This case study follows a nanobody, a single-domain antibody fragment, as it is altered against a DUF6894 domain-containing protein from an unclassified *Sphingomonas*. The sequence shown may be one domain of that protein. Every structure and every outcome here is computed by a prediction model; no binding has been measured in an assay.

Target: MTIYFFNIIEGDEYISDLEGIDCSDLAAVQKAAIAGASGLIAEAMKKGEQDYRGRFEVADERGATVLSLAFACPITIKIIPPLAKES

Starting design: QVQLQESGGGLVQAGGSLRLSCAASGSFSSRSPMGWYRQAPGKEREFVAGINALGFPSYADSVKGRFTISRDNAKNTVYLQMNSLKPEDTAVYYCAVRQPIIYRNGEEVGDGSLYWGQGTQVTVSS

Predicted complex (target, then binder):
Amino acid sequence: MTIYFFNIIEGDEYISDLEGIDCSDLAAVQKAAIAGASGLIAEAMKKGEQDYRGRFEVADERGATVLSLAFACPITIKIIPPLAKES
Amino acid sequence: QVQLQESGGGLVQAGGSLRLSCAASGSFSSRSPMGWYRQAPGKEREFVAGINALGFPSYADSVKGRFTISRDNAKNTVYLQMNSLKPEDTAVYYCAVRQPIIYRNGEEVGDGSLYWGQGTQVTVSS
Repeated sequence: MTIYFFNIIEGDEYISDLEGIDCSDLAAVQKAAIAGASGLIAEAMKKGEQDYRGRFEVADERGATVLSLAFACPITIKIIPPLAKES
Repeated sequence: QVQLQESGGGLVQAGGSLRLSCAASGSFSSRSPMGWYRQAPGKEREFVAGINALGFPSYADSVKGRFTISRDNAKNTVYLQMNSLKPEDTAVYYCAVRQPIIYRNGEEVGDGSLYWGQGTQVTVSS
């Protein structure tokens, strides 16, 4: 078990993870990163955001990046041509 | 400034349950980890449970399987459900919030400050 730090890059901010998450291996780190990204996207959607983008830079105890994961939830808007109106 | 108000402590018999709440108010990042520490008489304050910005809980080994931490971001409130309580869980329980270190355009705007509540007594009788 090793502690990994899930640093968040979103908007113009870099947010350091000071607490870390104890993970058994890099596969567990990736699973946690995917789950974390899903949670952040869900929170943004609850706040009514139309586009949420972010990235994790996951570091080990030495500060070495072991995983970088980008995520995004753009809202796709399809313009449907209006039906012709008579008058 | 961050203000923290704990509630839910009290006296309970061994094997019983309590639910602690901590409401946070004031200026702090939505990415602030929150958690619980405890201090028994004559001992140092120790980590009990925490929940990070990603919603991931962590627990001290002594409470795993018995305590559950959860967070309501809409209310800025963290909860600690304590089940199967033992006399050794007797302590003052402190809520904690950590302002993360935040960099914006290379400037540090969050400084990693740790904020504490006043504590709530939990007493587990045998």

Residues are numbered sequentially along each chain, not by an antibody scheme.

In the starting design all three CDR loops touch the target. In CDR1, the binder's R31 forms salt bridges with the target's E10 and E43 and hydrogen-bonds to Y52, while P33 sits against E19. In CDR2, L54 and F56 cover an apolar patch that includes the target's F6, I8, I21, G36 and F56. Both chains have a phenylalanine numbered 56, so the owner matters. CDR3 runs along the target's segment from D12 to E19: the backbones of I101 and Y103 bond to the backbones of S16 and Y14, R98 pairs with E19, and R104 pairs with D12 and E13. Each mutant below is compared with the working design, the best one so far.

## N105G

In the presence of N105G, predicted binding to the target appears unaffected, and the working design stays as it is. The swap sits in CDR3, where the binder's N105 only grazes the target's D12. Glycine, with no side chain beyond a hydrogen, keeps that marginal contact. A hydrogen bond from the binder's framework residue N73 to the target's E43 disappears. The likely reason for parity is that asparagine contributes little here to begin with.

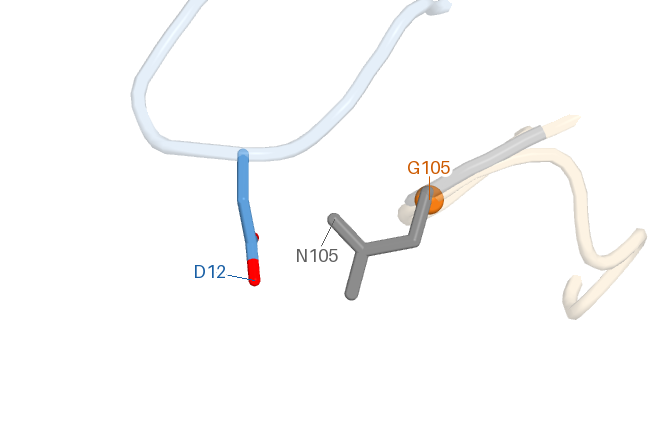
Close-up of N105G, with the old side chain in gray, the new one in orange and the target's D12 in blue. The close-ups each come from a single predicted structure, whose polar contacts are dashed; the discussion ignores those that don't recur across predictions.

## R31Y

It is the R31Y variant whose binding is assessed here, and that binding is predicted to be weaker than that of the working design, so the swap is not kept. In CDR1, R31 pairs with the target's E10 and E43, lies against I15 and hydrogen-bonds to Y52. The model does not place the tyrosine mutant reliably, so its new contacts cannot be read. A plausible reason for the loss is that tyrosine, though large and polar, has no positive charge to offer two glutamates.

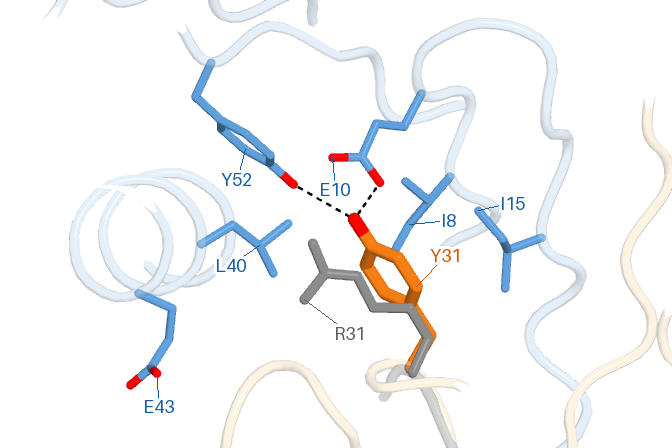
Close-up of R31Y, with the target's I8, E10, I15, L40, E43 and Y52.

## R31N

Variant R31N: a predicted loss of affinity against the working design, which is retained. The same arginine is replaced, this time by a short, neutral, polar side chain. Again the model gives no dependable placement, so only the old contacts can be discussed. Asparagine can hydrogen-bond, but it is uncharged and much shorter than arginine, which probably leaves the target's E10 and E43 without their partner.

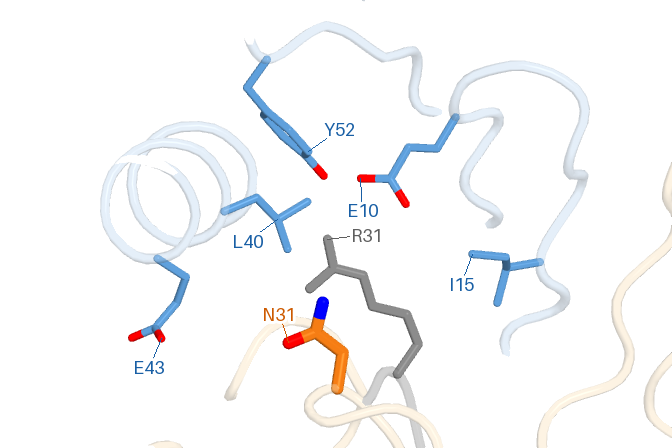
Close-up of R31N, with the target's E10, I15, L40, E43 and Y52.

## Y103E

Evaluated with Y103E, this binder is predicted to bind about as strongly as the working design, which does not change. In CDR3, the binder's Y103 bonds through its backbone to the backbone of the target's Y14 and rests its ring on the same residue. Glutamate keeps the backbone bond and gives up the ring contact. Nearby, R98 now also lies against the target's E19, while P100 loses I15. The backbone bond does not depend on the side chain's identity, which may be why even an acidic residue is tolerated.

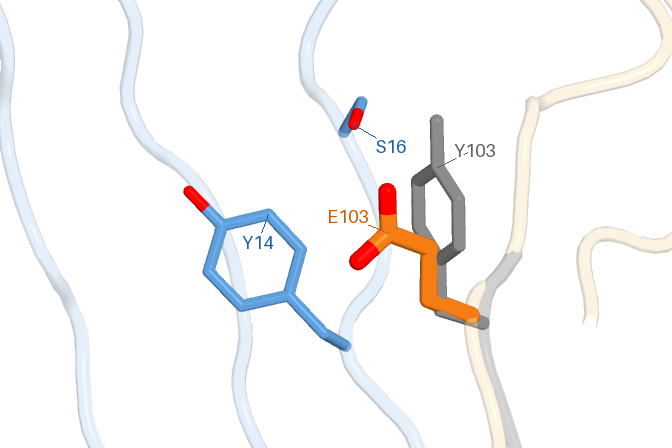
Close-up of Y103E, with the target's Y14 and S16.

## Y103M

In the presence of Y103M, predicted binding appears unaffected relative to the working design, which carries on unaltered. Methionine, flexible and apolar, also keeps the backbone bond to the target's Y14 without the side-chain contact. The binder's R98 gains contact with E19, and R104 loses its salt bridge with D12 but not the one with E13. As with glutamate, the surviving backbone bond probably matters more than the side chain.

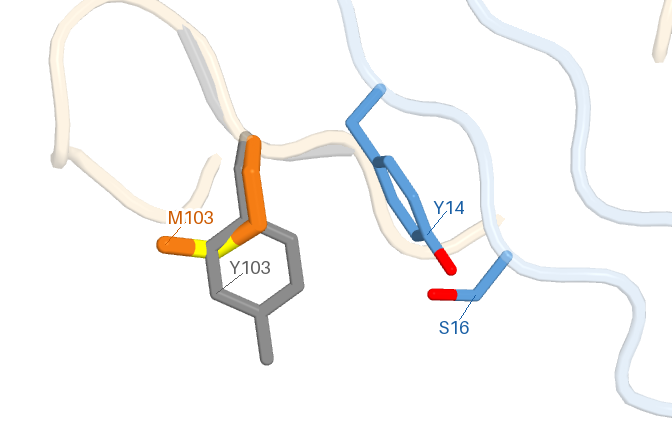
Close-up of Y103M, with the target's Y14 and S16.

## R98E

It is the R98E variant that is assessed here, and its binding is predicted to be far weaker than that of the working design, so the swap is dropped. In CDR3, R98 lies against the target's L18 and forms a salt bridge with E19. The mutant has no reliable placement. The charge argument is simple, though: glutamate in place of arginine turns an attraction to E19 into a likely repulsion.

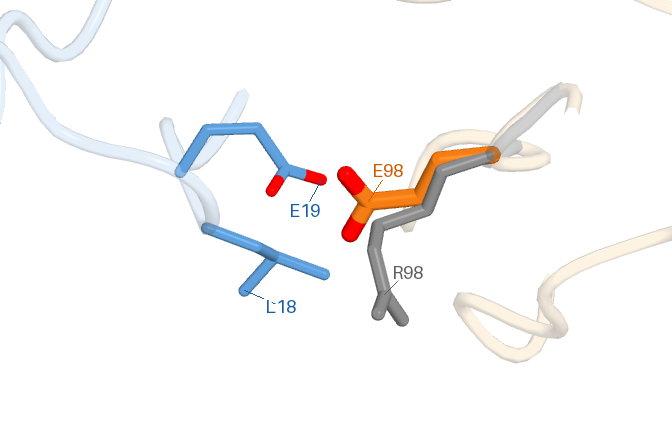
Close-up of R98E, the variant laid onto the earlier design's pose, with the target's L18 and E19.

## N105T

Variant N105T: a predicted loss of affinity compared with the working design, which remains in place. This is the CDR3 position where glycine makes no clear difference. Threonine is small and polar, much like asparagine, yet the model finds no dependable pose for it. Since N105 has only a marginal contact with the target's D12, the contacts do not explain the drop.

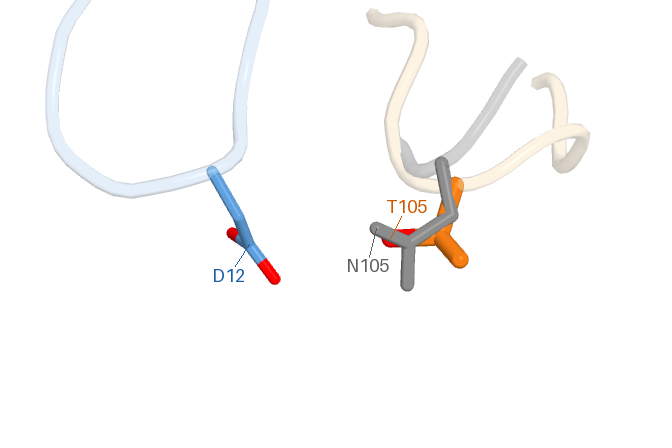
Close-up of N105T, with the target's D12.

## L54R

Evaluated with L54R, this binder is predicted to bind far more weakly than the working design, and the swap is not kept. In CDR2, L54 nestles against the target's F6, I8, G36 and F56, an almost wholly apolar setting. The mutant cannot be placed with confidence. Arginine's charge has no evident partner among those residues, so burying it there is probably costly.

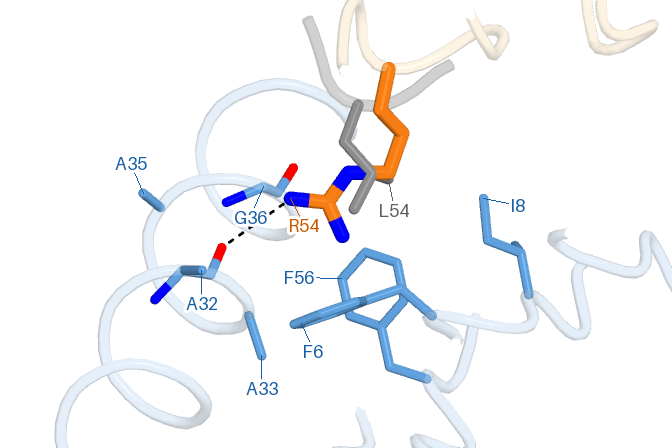
Close-up of L54R, with the target's F6, I8, A32, A33, A35, G36 and F56.

## Y103L

In the presence of Y103L, predicted binding appears enhanced over the working design, and the swap is carried forward. The whole pose shifts. L103 now bonds through its backbone to the backbone of the target's D12 and touches both D12 and Y14. Elsewhere, the binder's S30 hydrogen-bonds to K47, and R31 gains a salt bridge with E49 and contact with Y52. In exchange, R31 leaves I15, P33 leaves E19 and F56 leaves A32. With so much moving at once, the gain cannot be pinned on leucine's own contacts.

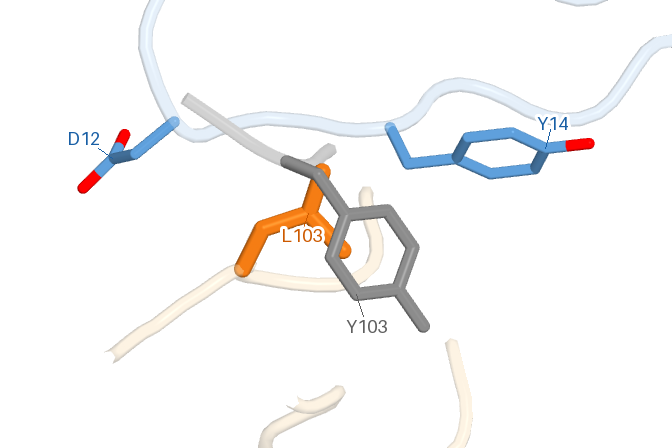
Close-up of Y103L, the old binder laid onto the new pose, with the target's D12 and Y14.

## N105R

It is the N105R variant whose binding is assessed here, and that binding is predicted to be weaker than that of the working design, which now contains L103. The swap is not kept. In this pose N105 has no steady contact, and arginine creates a salt bridge with the target's D12. The pose shifts again: R31 regains I15 and E43 and P33 regains E19, but the S30 bond to K47 and R31's contacts with E49 and Y52 are lost. An added salt bridge evidently need not bring a net gain, and the contacts do not settle why.

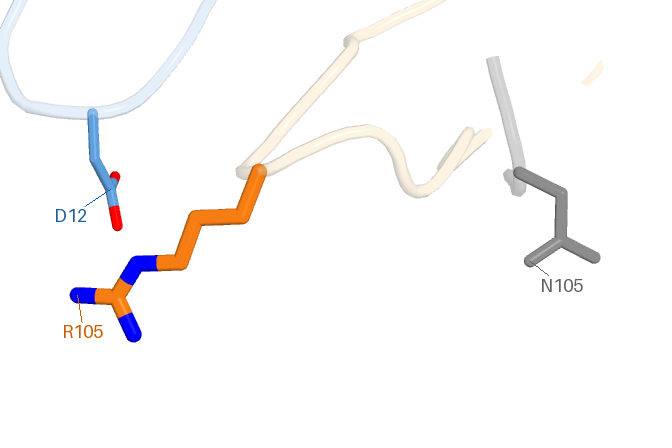
Close-up of N105R, the old binder laid onto the new pose, with the target's D12.

## I101V

Variant I101V: predicted affinity at rough parity with the working design, which is unchanged. In CDR3, the binder's I101 bonds through its backbone to the backbone of the target's Y14 and lies against that residue. Valine is one carbon shorter; it keeps the backbone bond and loses the side-chain contact. The small change in size and the intact backbone bond probably account for the similar result.

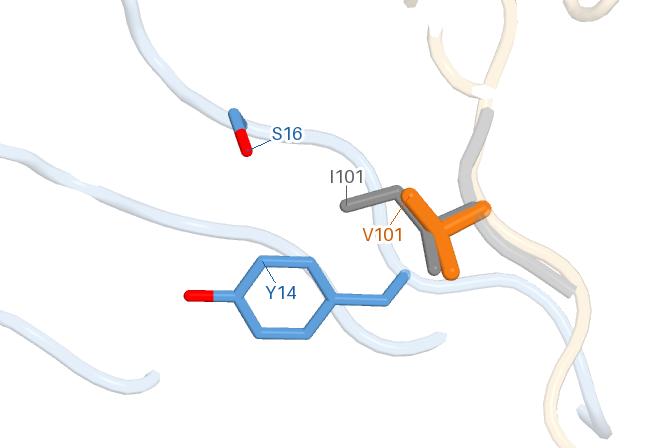
Close-up of I101V, with the target's Y14 and S16.

## P33F

Evaluated with P33F, this binder is predicted to bind more strongly than the working design, and the swap is carried forward alongside Y103L. In CDR1, P33 touches the target's L18; phenylalanine sits against E19 instead. The pose shifts once more. R31 returns to I15, and F56 reaches A32 and G36, while the S30 bond to K47 and R31's contacts with E49 and Y52 go. Phenylalanine's larger surface may help, but the wider rearrangement could matter as much.

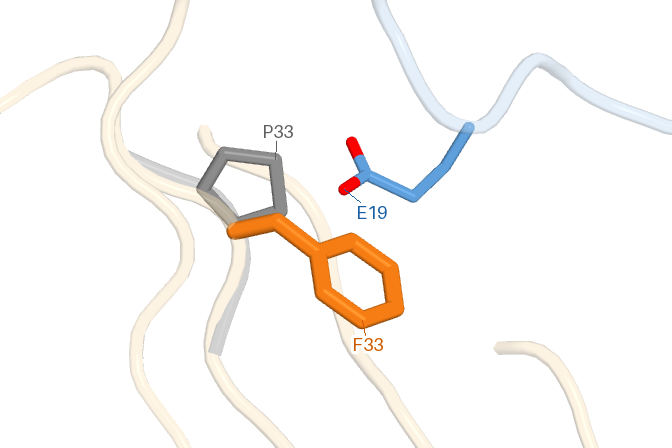
Close-up of P33F, the old binder laid onto the new pose, with the target's E19.

## S58F

In the presence of S58F, predicted binding appears enhanced over the working design, and the swap joins Y103L and P33F. In CDR2, the binder's S58 has no steady contact with the target. Phenylalanine puts an aromatic ring against G20. Some neighboring contacts fall away: L54 with L40, and F56 with A32 and G36. The likeliest reason for the gain is that a large apolar side chain now covers target surface that a small serine leaves open.

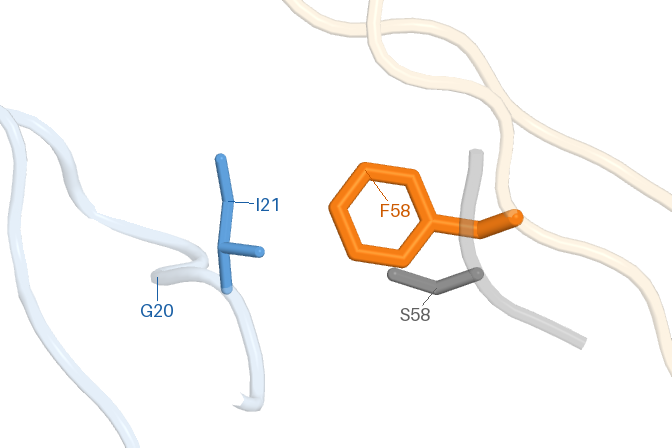
Close-up of S58F, with the target's G20 and I21.

## N105F

It is the N105F variant that is assessed here, and its binding is predicted to be roughly on par with that of the working design, which stays as it is. The binder's N105 again only brushes the target's D12. Phenylalanine makes a fuller contact with D12, while neighboring R104 loses its salt bridge to that same residue. The one change may offset the other, since an apolar ring is no substitute for a positive charge beside an aspartate.

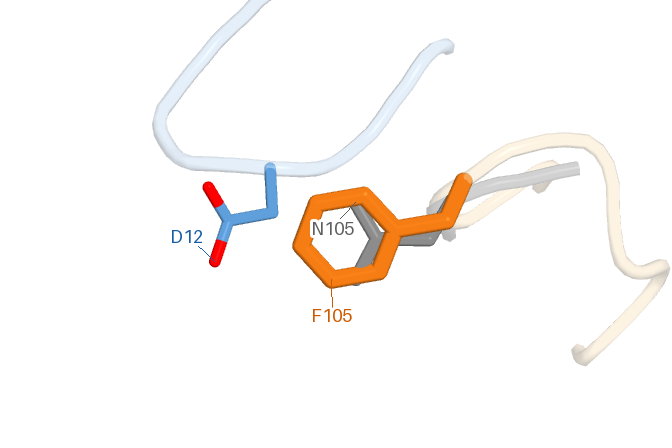
Close-up of N105F, with the target's D12.

## R31V

Variant R31V: a large predicted loss of affinity against the working design, so the swap is rejected. In the current pose, R31 forms a salt bridge with the target's E10, hydrogen-bonds to Y52 and lies against I15 and L40, despite having the like-charged K47 nearby. Valine has no steady contact with the target at all. It is short and can neither pair with E10 nor hydrogen-bond through its side chain, which fits the size of the drop.

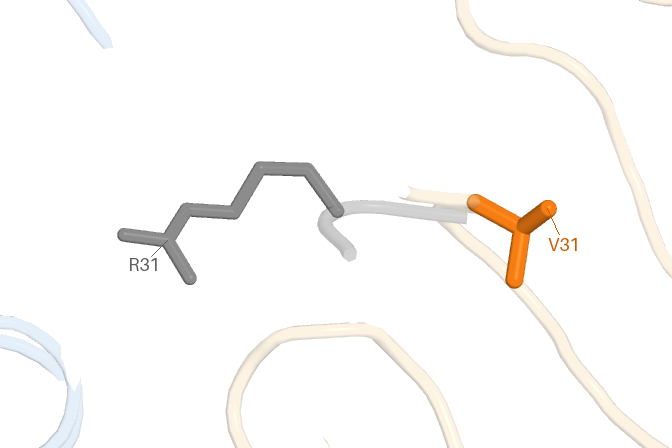
Close-up of R31V, the old binder laid onto the new pose, with no target residue close enough to be drawn.

## R98S

Evaluated with R98S, this binder is predicted to bind far more weakly than the working design, which is retained. The binder's R98 holds the target's E19 by a salt bridge and covers L18. Serine still hydrogen-bonds to E19, but the charge and the contact with L18 are gone. New contacts appear elsewhere: R31 pairs with E43, F58 touches I21 and N73 hydrogen-bonds to E43. They do not make up for the loss, which suggests that a small polar group cannot stand in for arginine here.

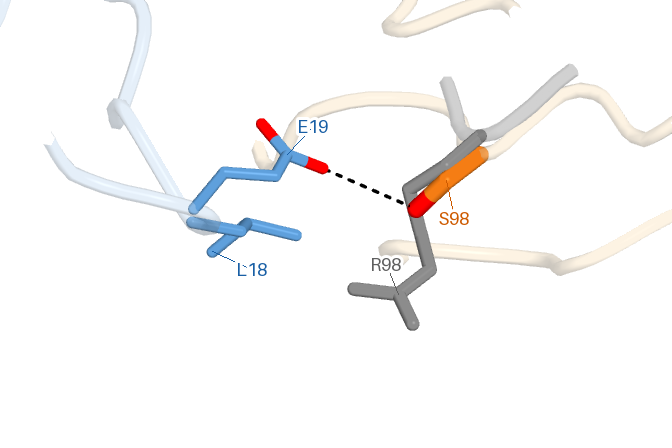
Close-up of R98S, with the target's L18 and E19.

## F56M

In the presence of F56M, predicted binding appears diminished relative to the working design, and the swap is not kept. In CDR2, the binder's F56 rests on the target's I21. Methionine keeps that contact and adds A32, and F58 reaches I21 as well. By contacts alone this mutant should not suffer, so they do not explain the result. The loss of an aromatic ring is one possible cause.

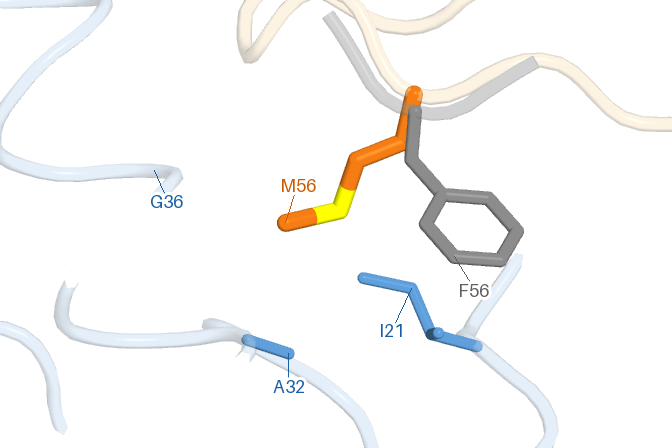
Close-up of F56M, with the target's I21, A32 and G36.

## R104I

It is the R104I variant whose binding is assessed here, and that binding is predicted to be weaker than that of the working design, so arginine stays. In CDR3, R104 forms salt bridges with the target's D12 and E13 and lies against both. Isoleucine still touches the two acids but cannot pair with them. L54 gains L40 and L103 gains Y14, without rescuing the design. Losing the positive charge beside two acidic residues is the probable reason.

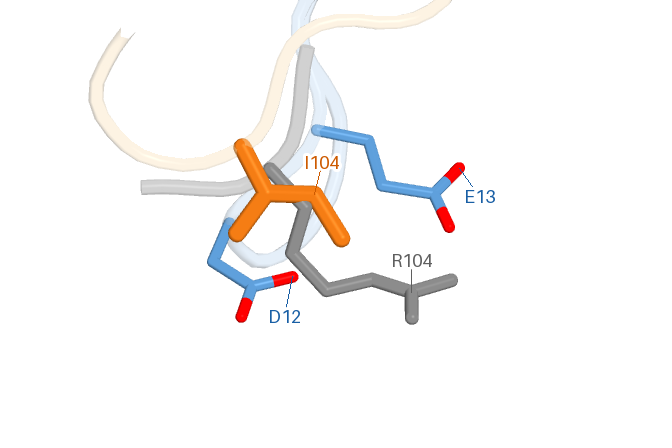
Close-up of R104I, with the target's D12 and E13.

## L103Y

Variant L103Y: predicted affinity at rough parity with the working design, which keeps its leucine. This swap restores the original tyrosine in the presence of F33 and F58. The backbone bond to the target's Y14 survives, and the ring rests on Y14 once more. Leucine's earlier advantage is therefore not evident in this later setting, perhaps because the backbone bond is common to both.

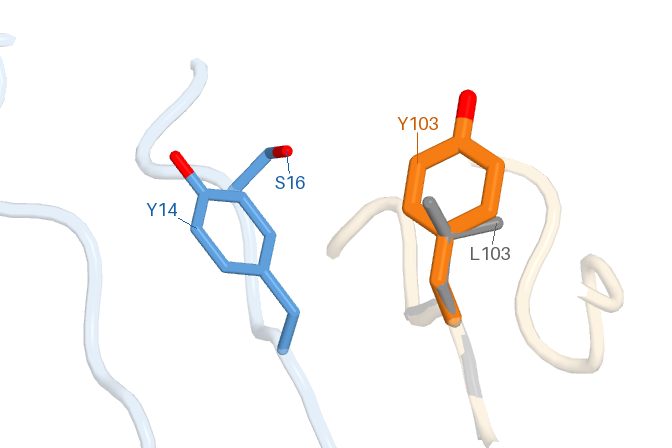
Close-up of L103Y, with the target's Y14 and S16.

## The overall best

The best design carries three swaps, Y103L, P33F and S58F, and is predicted to bind far more strongly than the starting design. The model's confidence in its interface is only moderate.

Final design: QVQLQESGGGLVQAGGSLRLSCAASGSFSSRSFMGWYRQAPGKEREFVAGINALGFPFYADSVKGRFTISRDNAKNTVYLQMNSLKPEDTAVYYCAVRQPIILRNGEEVGDGSLYWGQGTQVTVSS

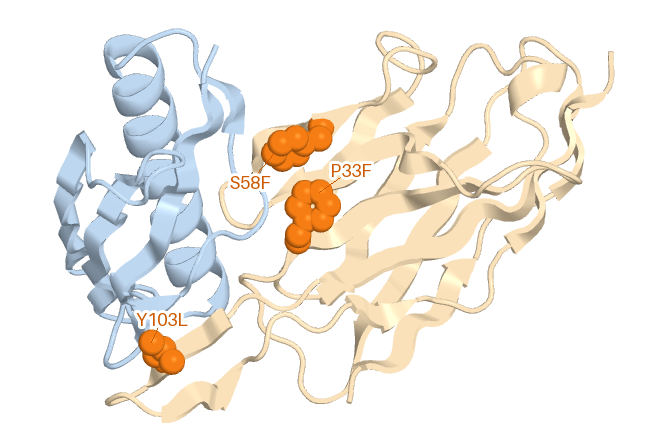
The whole final complex, with the target in pale blue, the binder in pale orange and the side chains that differ from the start as orange spheres.

## What this target wants from a binder

The predictions favor positive charge facing the target's acidic residues. The binder's R31 meets E10, R98 meets E19, and R104 meets D12 and E13. At 31, tyrosine, asparagine and valine all fare worse; at 98, both glutamate and serine fare far worse. At 104 only isoleucine is tried, so the case for arginine there is thinner. Charge is not useful everywhere, however: arginine at 105 pairs with D12 and still lowers the prediction.

The CDR2 loop calls for apolar side chains. L54 faces the target's F6, G36 and F56, and arginine there is strongly disfavored. F56 lies on I21 and is preferred to methionine, for reasons the contacts leave open. Phenylalanine at 58, against G20, improves on serine. In CDR1, phenylalanine at 33, beside E19, improves on proline, although the shift in pose clouds the reason.

Other CDR3 positions look more forgiving. At 103, backbone bonding persists with every side chain tried. Leucine helps in the starting design but only equals tyrosine later, so its value seems to depend on its surroundings. At 101, valine does about as well as isoleucine. At 105, glycine and phenylalanine change little while threonine and arginine do worse, a pattern that gives no simple rule and little reason to alter the asparagine.

In short, the predictions favor keeping the three arginines, covering the apolar patch with leucine and aromatic rings, and avoiding both acidic residues opposite E19 and charge buried against the target's F6 and F56.